# Substitutions in a nanobody designed against bacterial single-stranded DNA-binding protein

The target is a bacterial single-stranded DNA-binding protein.

Target sequence: MNINQLVVAGRLTKDAENSQTQKGTSMSKFRLAVNDRRNDDTLFLNVLCFGKMAEALGPHLNKGLLVGVQGKLKIDDYEDKEGVKRTSVCVMADDISLGPKNGDGASKSKSSESSDESVPF

Starting nanobody, numbered sequentially along the chain: QVQLVESGGGLVQAGGSLRLSCAASGSISSLNFMGWYRQAPGKQRELVAAIDSGGSTNYADSVKGRFTISRDNAKNTVYLQMNSLKPGDTAVYYCNLEQFYFDDIRDYWGQGTQVTVSS

Folding the sequences together gives this model.
């Protein structure tokens, strides 16, 4: 059985770092503050995003934005270039959903229109 | 700290097949991309195929439908099945491993294996 899925929602602690890998794949790195309402606690979680999702969303991933992230948890111990032992904890995002942060008035979905008048889009 | 050992290159007639293998040993992150690049004389190195640790693949347009990349995560080994080979596929093929730690990205290359396709 292979199950590795993490689903969280939180706000970016600062603007995402957008870059490319050596192979030219778009990459976006950011950190989420995830609040636990039960005990007024905050979890900080690192997120990596690659490819078309990083290219499309990266410029919009700004400090304070609410996002939902679905992905795979990755934990690796390693030594950095100075020989210091480190642990990398991050989520490789499979999907990122932007929270309600529109000011243009088109915030509601129009997929379920009233049956009287049909404007399909 | 990471070694990449390529095998399976050689001389083959046009229309033939070869299977390349690359085994990675050492400290391998759980988030990594493995792949194959090639470089023909007088040309820049180009991506042929890549596969991530979850099995998602990417191919150059020139090899789609002819080449298949796969990996065995237990052995940290990537394979390239090359079918319907053309003289234009003649190149040195390099194995690549790119490892992602949140604060550190590391890139490793094999020494290359020659593939020669005769007409």
């Amino acid at each position: 059985m292979n199950i590795n899925q993490l689903v969280v929602a939180g706000r970016l602690t600062k603007d995402a770092e957008n870059s490319q890998t050596q192979k030219g794949t778009s990459m976006s790195k950011f950190r989420l503050a995830v609040n636990d309402r039960r005990n007024d606690d905050t979890l900080f979680l690192n997120v990596l995003c690659f490819g078309k999702m990083a290219e499309a969303l990266g410029p919009h991933l700004n400090k304070g934005l609410l996002v939902g992230v679905q992905g795979k948890l990755k934990i690796d111990d390693y030594e950095d270039k100075e020989g210091v032992k480190r642990t990398s904890v991050c989520v490789m995002a499979d999907d990122i959903s932007l929270g309600p942060k529109n000011g243009d008035g088109a915030s509601k979905s129009k997929s379920s229109e009233s049956s009287d008048e049909s404007v399909p889009f | 700290q990471v070694q990449l050992v390529e095998s399976g290159g050689g001389l083959v007639q046009a229309g033939g097949s070869l299977r390349l293998s690359c085994a990675a040993s050492g400290s391998i992150s759980s988030l990594n991309f493995m792949g194959w690049y090639r470089q023909a004389p007088g040309k820049q190195r180009e991506l042929v195929a890549a596969i991530d640790s979850g099995g998602s693949t990417n191919y150059a347009d020139s090899v789609k439908g002819r080449f298949t990349i796969s990996r065995d995560n237990a052995k940290n080994t990537v394979y390239l099945q090359m079918n319907s080979l053309k003289p234009g596929d003649t190149a040195v093929y390099y194995c690549n491993l790119e490892q992602f730690y949140f604060d550190d990205i590391r890139d490793y290359w094999g020494q290359g294996t020659q593939v020669t396709v005769s007409s």

All structures and binding effects described here are predicted by computer, and none has been measured in a lab.

## Leu31→Ile

The first mutant, Leu31→Ile in the nanobody's CDR1, is a predicted gain and becomes the running best. Both side chains rest against the target's Phe50, Lys74 and Met92, so the contacts alone don't explain the difference. Isoleucine branches closer to the backbone, which may fit this largely hydrophobic patch more neatly.

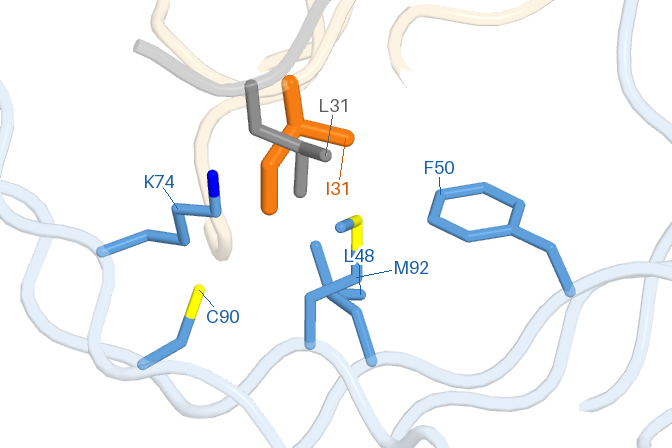
Leu31→Ile, with the old side chain in gray, the new one in orange, and the target's Leu48, Phe50, Lys74, Cys90 and Met92 in blue. The close-ups each come from a single predicted structure, whose polar contacts are dashed; the text follows the consensus of the predictions, so the two can differ.

## Asn96→Val

Asn96→Val, in CDR3, is inferior to the running best by the score. Asparagine hydrogen-bonds to the target's Gln22 and Lys23, whereas valine has no polar group and holds no lasting contact. The binder's Glu98 also loses its salt bridge to that lysine, and its Phe33 leaves the target's Thr25. Position 96 seems to need hydrogen-bonding ability, and asparagine stays.

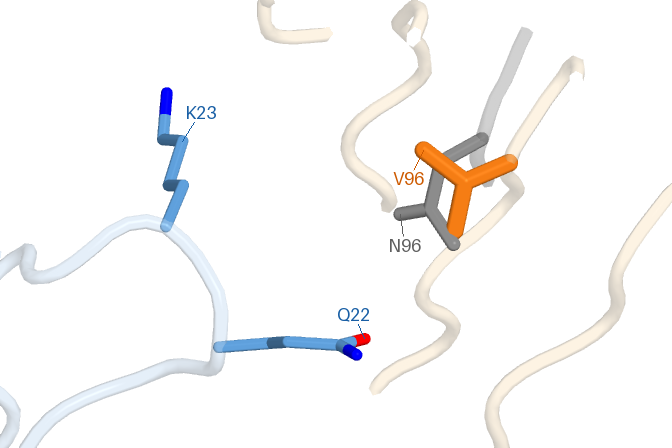
Asn96→Val beside the target's Gln22 and Lys23.

## Ser29→Glu/Ile31→Leu/Leu97→Asn/Asp107→Glu

Together, Ser29→Glu/Ile31→Leu/Leu97→Asn/Asp107→Glu give a predicted loss and are dropped. Binder positions 29, 97 and 107 only graze the target beforehand. The clearer change is that the restored Leu31 comes away from its hydrophobic patch, while neighboring Ser30 loses its hydrogen bonds to the target's Asp76. New bonds to the target's Lys23 and Lys74 apparently don't compensate, though no single substitution can be blamed.

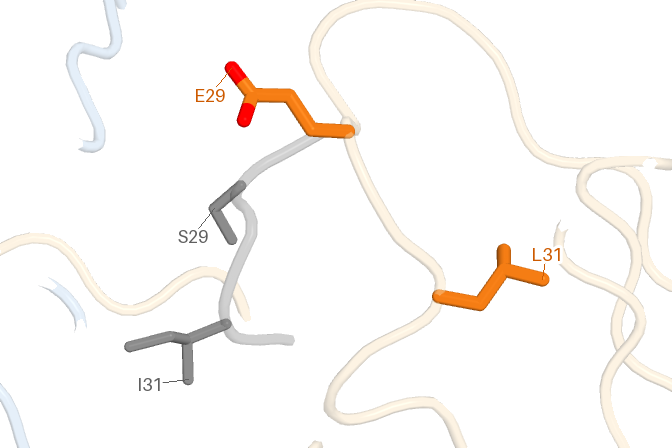
Ile31→Leu and Ser29→Glu, with the old binder laid onto the new pose and no target residue near enough to draw.

## Ile31→Thr/Gly35→Asp/Phe100→Trp/Tyr101→Val

The mutant Ile31→Thr/Gly35→Asp/Phe100→Trp/Tyr101→Val is far inferior by the score. It cannot be placed reliably on the target, so there are no new contacts to read. In the running best, Ile31 and Phe100 share the target's Phe50, and the binder's Tyr101 lies against the target's Asp76, Tyr78 and Ser88. Reshaping so much packing at once may be the problem, but the individual effects can't be separated.

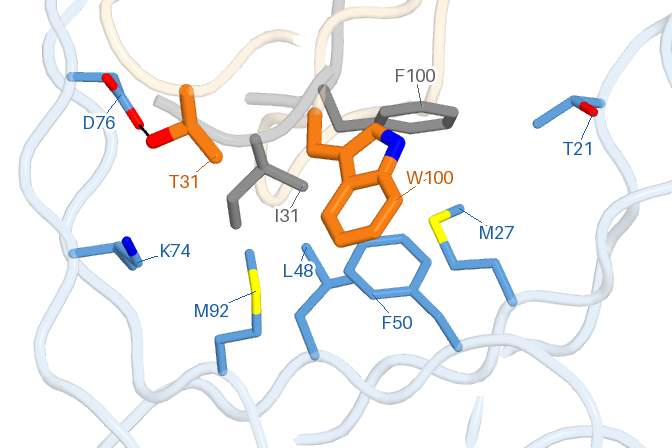
Ile31→Thr and Phe100→Trp among target residues including Thr21, Met27, Phe50, Lys74 and Met92.

## Phe33→Leu/Glu98→Pro/Phe102→Tyr/Asp104→Gly

A large predicted loss follows from Phe33→Leu/Glu98→Pro/Phe102→Tyr/Asp104→Gly, and again the model finds no trustworthy binding arrangement. Each original residue touches the target. Proline cannot keep Glu98's salt bridge to the target's Lys23, and glycine lacks the side chain that Asp104 rests on the target's Tyr78. Both could also reshape CDR3, although the cause remains unresolved.

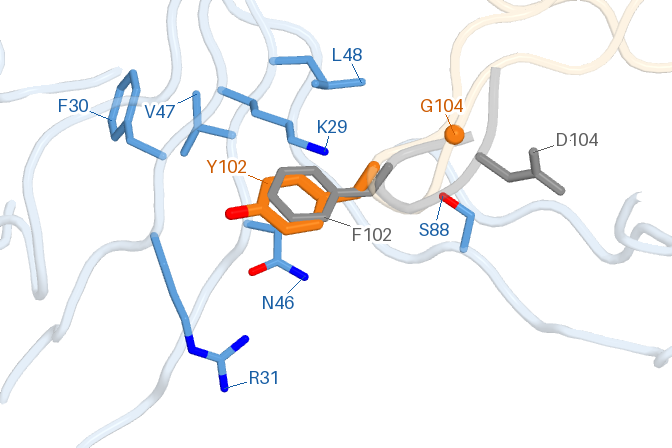
Phe102→Tyr and Asp104→Gly, with target residues including Lys29, Phe30, Asn46, Leu48 and Ser88.

## Ile31→Trp

On its own, Ile31→Trp is far inferior to the running best by the score. Tryptophan still reaches the target's Phe50, Lys74 and Met92, and the binder's Phe100 gains a backbone hydrogen bond to that lysine. However, the binder's Ser30 loses its bonds to the target's Asp76, and its Phe33 parts from the target's Thr21. The bulky ring probably pushes CDR1 out of position, so isoleucine stays.

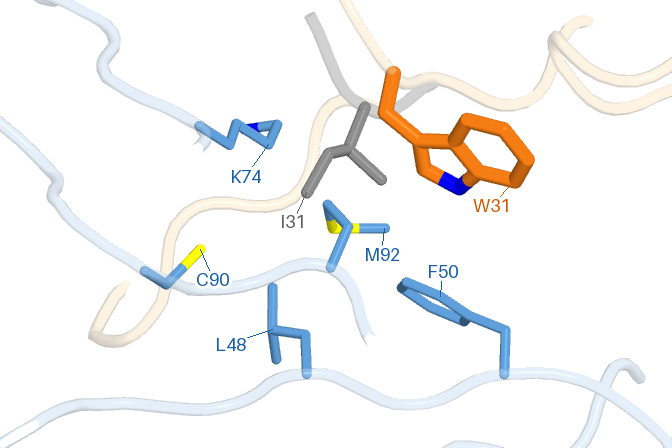
Ile31→Trp against the target's Leu48, Phe50, Lys74, Cys90 and Met92.

## Asp107→Ser

Near the end of CDR3, Asp107→Ser brings a predicted gain. Aspartate only brushes the target's Gln22, while serine hydrogen-bonds to it, and the binder's Glu98 now also leans on the target's Thr21. A small, neutral hydroxyl may suit the glutamine amide better than a carboxylate, which is costly to strip of water. Ser107 joins Ile31 in the running best.

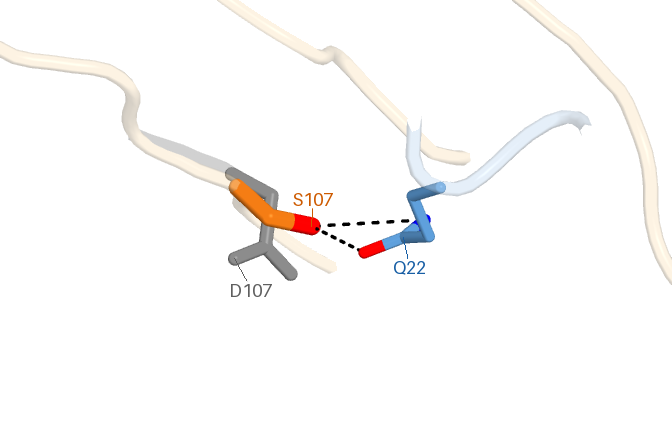
Asp107→Ser next to the target's Gln22.

## Phe100→Leu

Phe100→Leu, in CDR3, is a predicted loss. Phenylalanine spans the target's Thr21, Met27 and Phe50, but leucine reaches only Phe50. The binder's Ile105 also slips off that methionine, while its Arg106 picks up the target's Asp80. Being hydrophobic is apparently not enough here, and the ring's breadth seems to matter. Phe100 is kept.

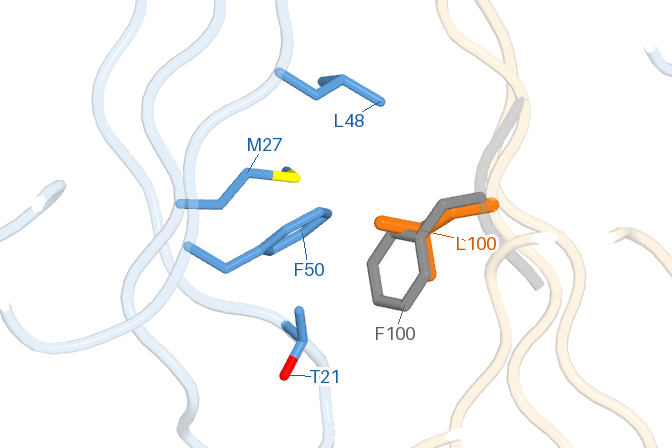
Phe100→Leu with the target's Thr21, Met27, Leu48 and Phe50.

## Gly54→Ser

Gly54→Ser, in CDR2, leaves the score essentially unchanged. Neither residue makes a persistent contact with the target, so the added hydroxyl presumably has nothing to engage. The running best keeps glycine.

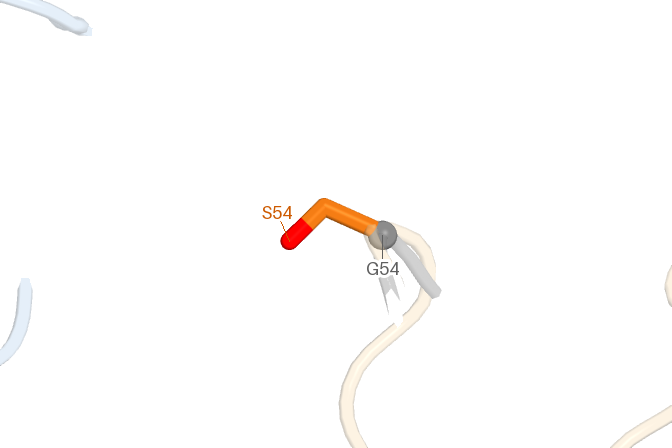
Gly54→Ser, with no target residue close enough to show.

## Asp103→Glu

The CDR3 mutant Asp103→Glu is about level with the running best and is not adopted. Either acid only skims the target's Lys29 and Tyr78. Lengthening the side chain preserves the charge without creating a salt bridge, which fits a peripheral position.

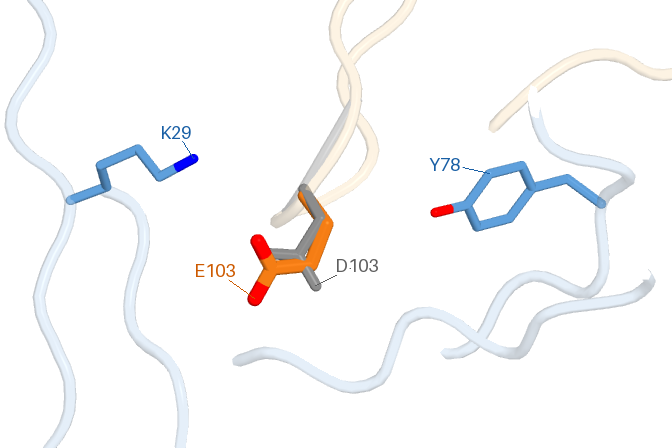
Asp103→Glu near the target's Lys29 and Tyr78.

## Phe102→Arg

With Phe102→Arg in CDR3, the design is inferior by the score. Phenylalanine nestles among the target's Lys29, Asn46, Leu48 and Cys90, and its backbone hydrogen-bonds to the target's Lys29 and Ser88. Arginine retains only Asn46 and Ser88 as partners and brings its positive charge close to the target's Arg31. Contacts around the target's Gln22 and Lys23 also rearrange. Lost packing and charge repulsion are the likely costs, and phenylalanine stays.

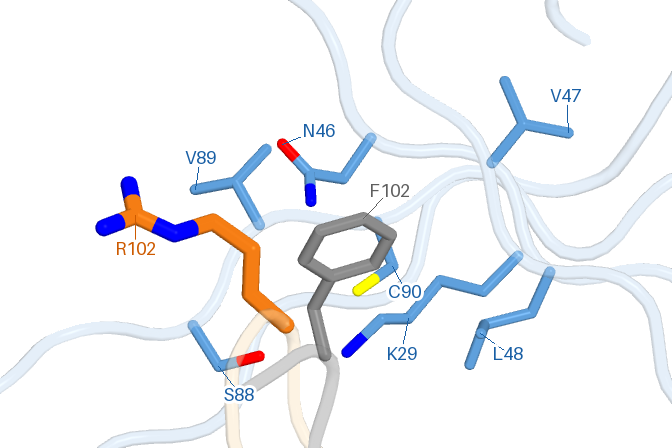
Phe102→Arg among target residues including Lys29, Asn46, Leu48, Ser88 and Cys90.

## Phe33→Glu/Asp52→Leu/Asn58→Lys/Asp103→Glu

The combination Phe33→Glu/Asp52→Leu/Asn58→Lys/Asp103→Glu is superior by the score, and all four substitutions enter the running best. In CDR1, Glu33 gives up phenylalanine's contact with the target's Phe50 but hydrogen-bonds to the target's Thr21 and Thr25 and, through its own backbone, to Lys23. In CDR2, Leu52 now covers that Phe50, where aspartate had no stable partner. Lys58 turns a glancing contact into hydrogen bonds with the target's backbone at Lys23 and Gly24.

Elsewhere, the binder's Ile31 adds the target's Leu48. The design also sheds the links from its Asn96, Glu98 and Ile105 to the target's Gln22, Lys23 and Met27, respectively. A plausible reading is that polar groups now face the threonines while a hydrophobic one still covers the aromatic ring. No substitution can be credited individually, though Glu103 remains peripheral and makes little difference when tried alone.

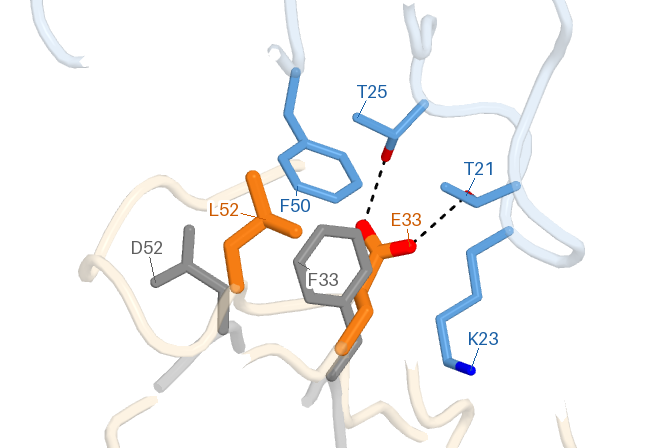
Phe33→Glu and Asp52→Leu with the target's Thr21, Lys23, Thr25 and Phe50.

## Leu52→Tyr

Leu52→Tyr produces a predicted loss against the new running best. Tyrosine still sits on the target's Phe50, but the binder's Ile31 loses the target's Leu48, while contacts appear with the target's Phe30 and Asp80. These mixed changes offer no clear explanation, although the larger ring may disturb nearby packing. Leucine remains.

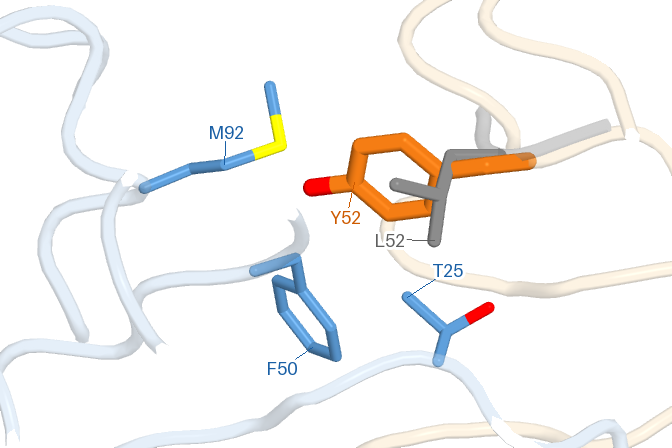
Leu52→Tyr beside the target's Thr25, Phe50 and Met92.

## Ile105→Leu

Neither a predicted gain nor a loss comes from Ile105→Leu in CDR3. By this stage isoleucine makes only marginal contact with the target's Met27, and leucine makes none that persists. There seems to be little to lose here, and the running best is unchanged.

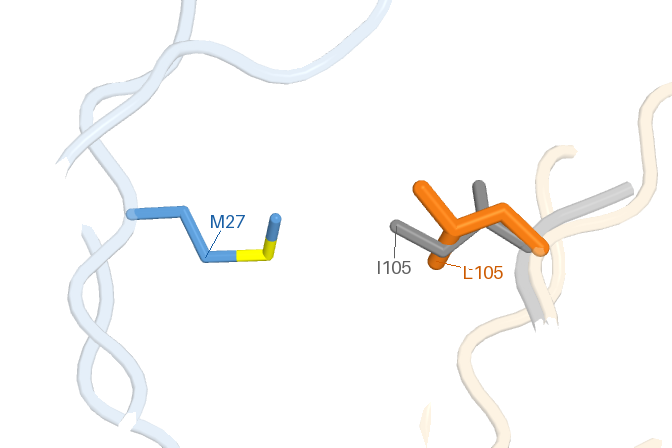
Ile105→Leu near the target's Met27.

## Gly35→Pro/Leu52→Ile/Gly54→Tyr/Asp104→Glu

Gly35→Pro/Leu52→Ile/Gly54→Tyr/Asp104→Glu is a large predicted loss and is discarded. It does add contacts: Tyr54 meets the target's Lys72 and Met92, Glu104 hydrogen-bonds to the target's Tyr78, and the binder's Glu33 forms a salt bridge with the target's Lys23.

But Ile52 leaves the target's Phe50, the binder's Ile31 leaves the target's Leu48, and Glu33 loses its hydrogen bonds to the target's Thr21 and Lys23. Proline may also distort the strand it enters. Whichever substitution is responsible, the added contacts seem a poor trade for the lost ones.

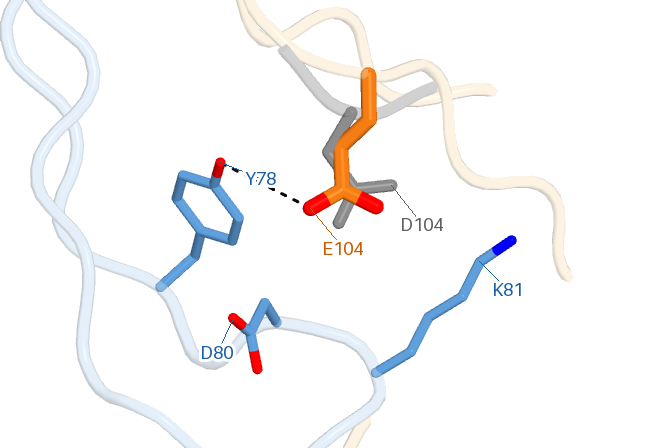
Asp104→Glu with the target's Tyr78, Asp80 and Lys81.

## Phe102→Tyr

Tried alone, Phe102→Tyr roughly ties the running best and is not carried forward. Tyrosine preserves phenylalanine's packing and backbone bonds, and additionally touches the target's Phe30 and hydrogen-bonds to its backbone. That bond may only repay the cost of taking the hydroxyl out of water. The tie suggests that this substitution alone does not account for the earlier large loss that includes it.

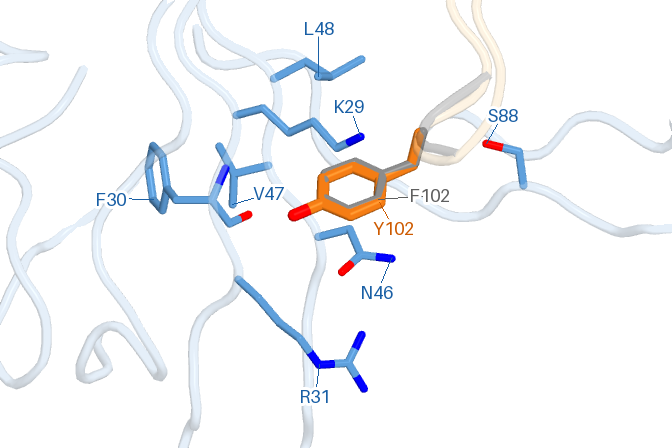
Phe102→Tyr among target residues including Lys29, Phe30, Asn46, Leu48 and Ser88.

## The final design

The best design overall carries Leu31→Ile/Phe33→Glu/Asp52→Leu/Asn58→Lys/Asp103→Glu/Asp107→Ser. It is far superior to the start by the score, and its interface is predicted with confidence.

Final sequence: QVQLVESGGGLVQAGGSLRLSCAASGSISSINEMGWYRQAPGKQRELVAAILSGGSTKYADSVKGRFTISRDNAKNTVYLQMNSLKPGDTAVYYCNLEQFYFEDIRSYWGQGTQVTVSS

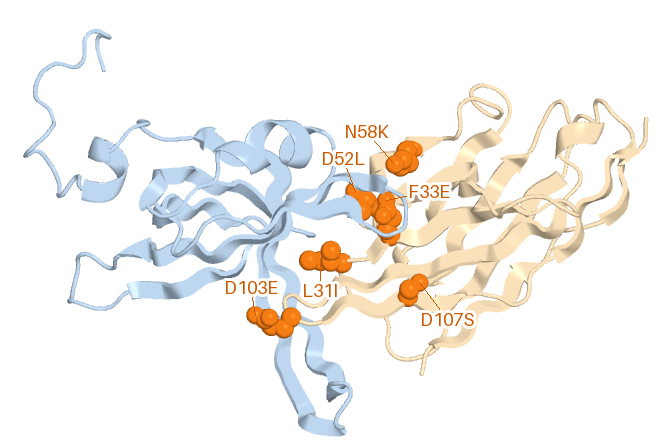
The final complex, with the target in pale blue, the binder in pale orange and the side chains that differ from the start as orange spheres.

## What this target wants from a binder

The predictions favor well-fitted hydrophobic side chains around the target's Phe50: isoleucine at binder position 31, leucine at 52 and phenylalanine at 100. Size appears to matter in both directions, since tryptophan at 31, tyrosine at 52 and the smaller leucine at 100 are all predicted losses.

Along the target's stretch from Thr21 to Thr25, they favor hydrogen-bonding partners. The binder supplies Glu33, Tyr37, Lys58, Asn96, Glu98 and Ser107, with single substitutions directly supporting Asn96 and Ser107. A salt bridge to the target's Lys23 seems optional, as the final design has none.

Binder position 102 does best with an aromatic ring, either phenylalanine or tyrosine. The binder's Ser30 and Tyr101 hold the region around the target's Asp76, though neither is varied alone. Modest changes at binder positions 54, 103 and 105 make little difference.

The predictions argue against a positive charge at 102, near the target's Arg31, and against a nonpolar replacement for the binder's Asn96. Both proline-containing mutants also fare badly, although other substitutions accompany the proline each time. Above all, the predictions favor new contacts that leave the hydrophobic packing and most of the hydrogen-bond network in place.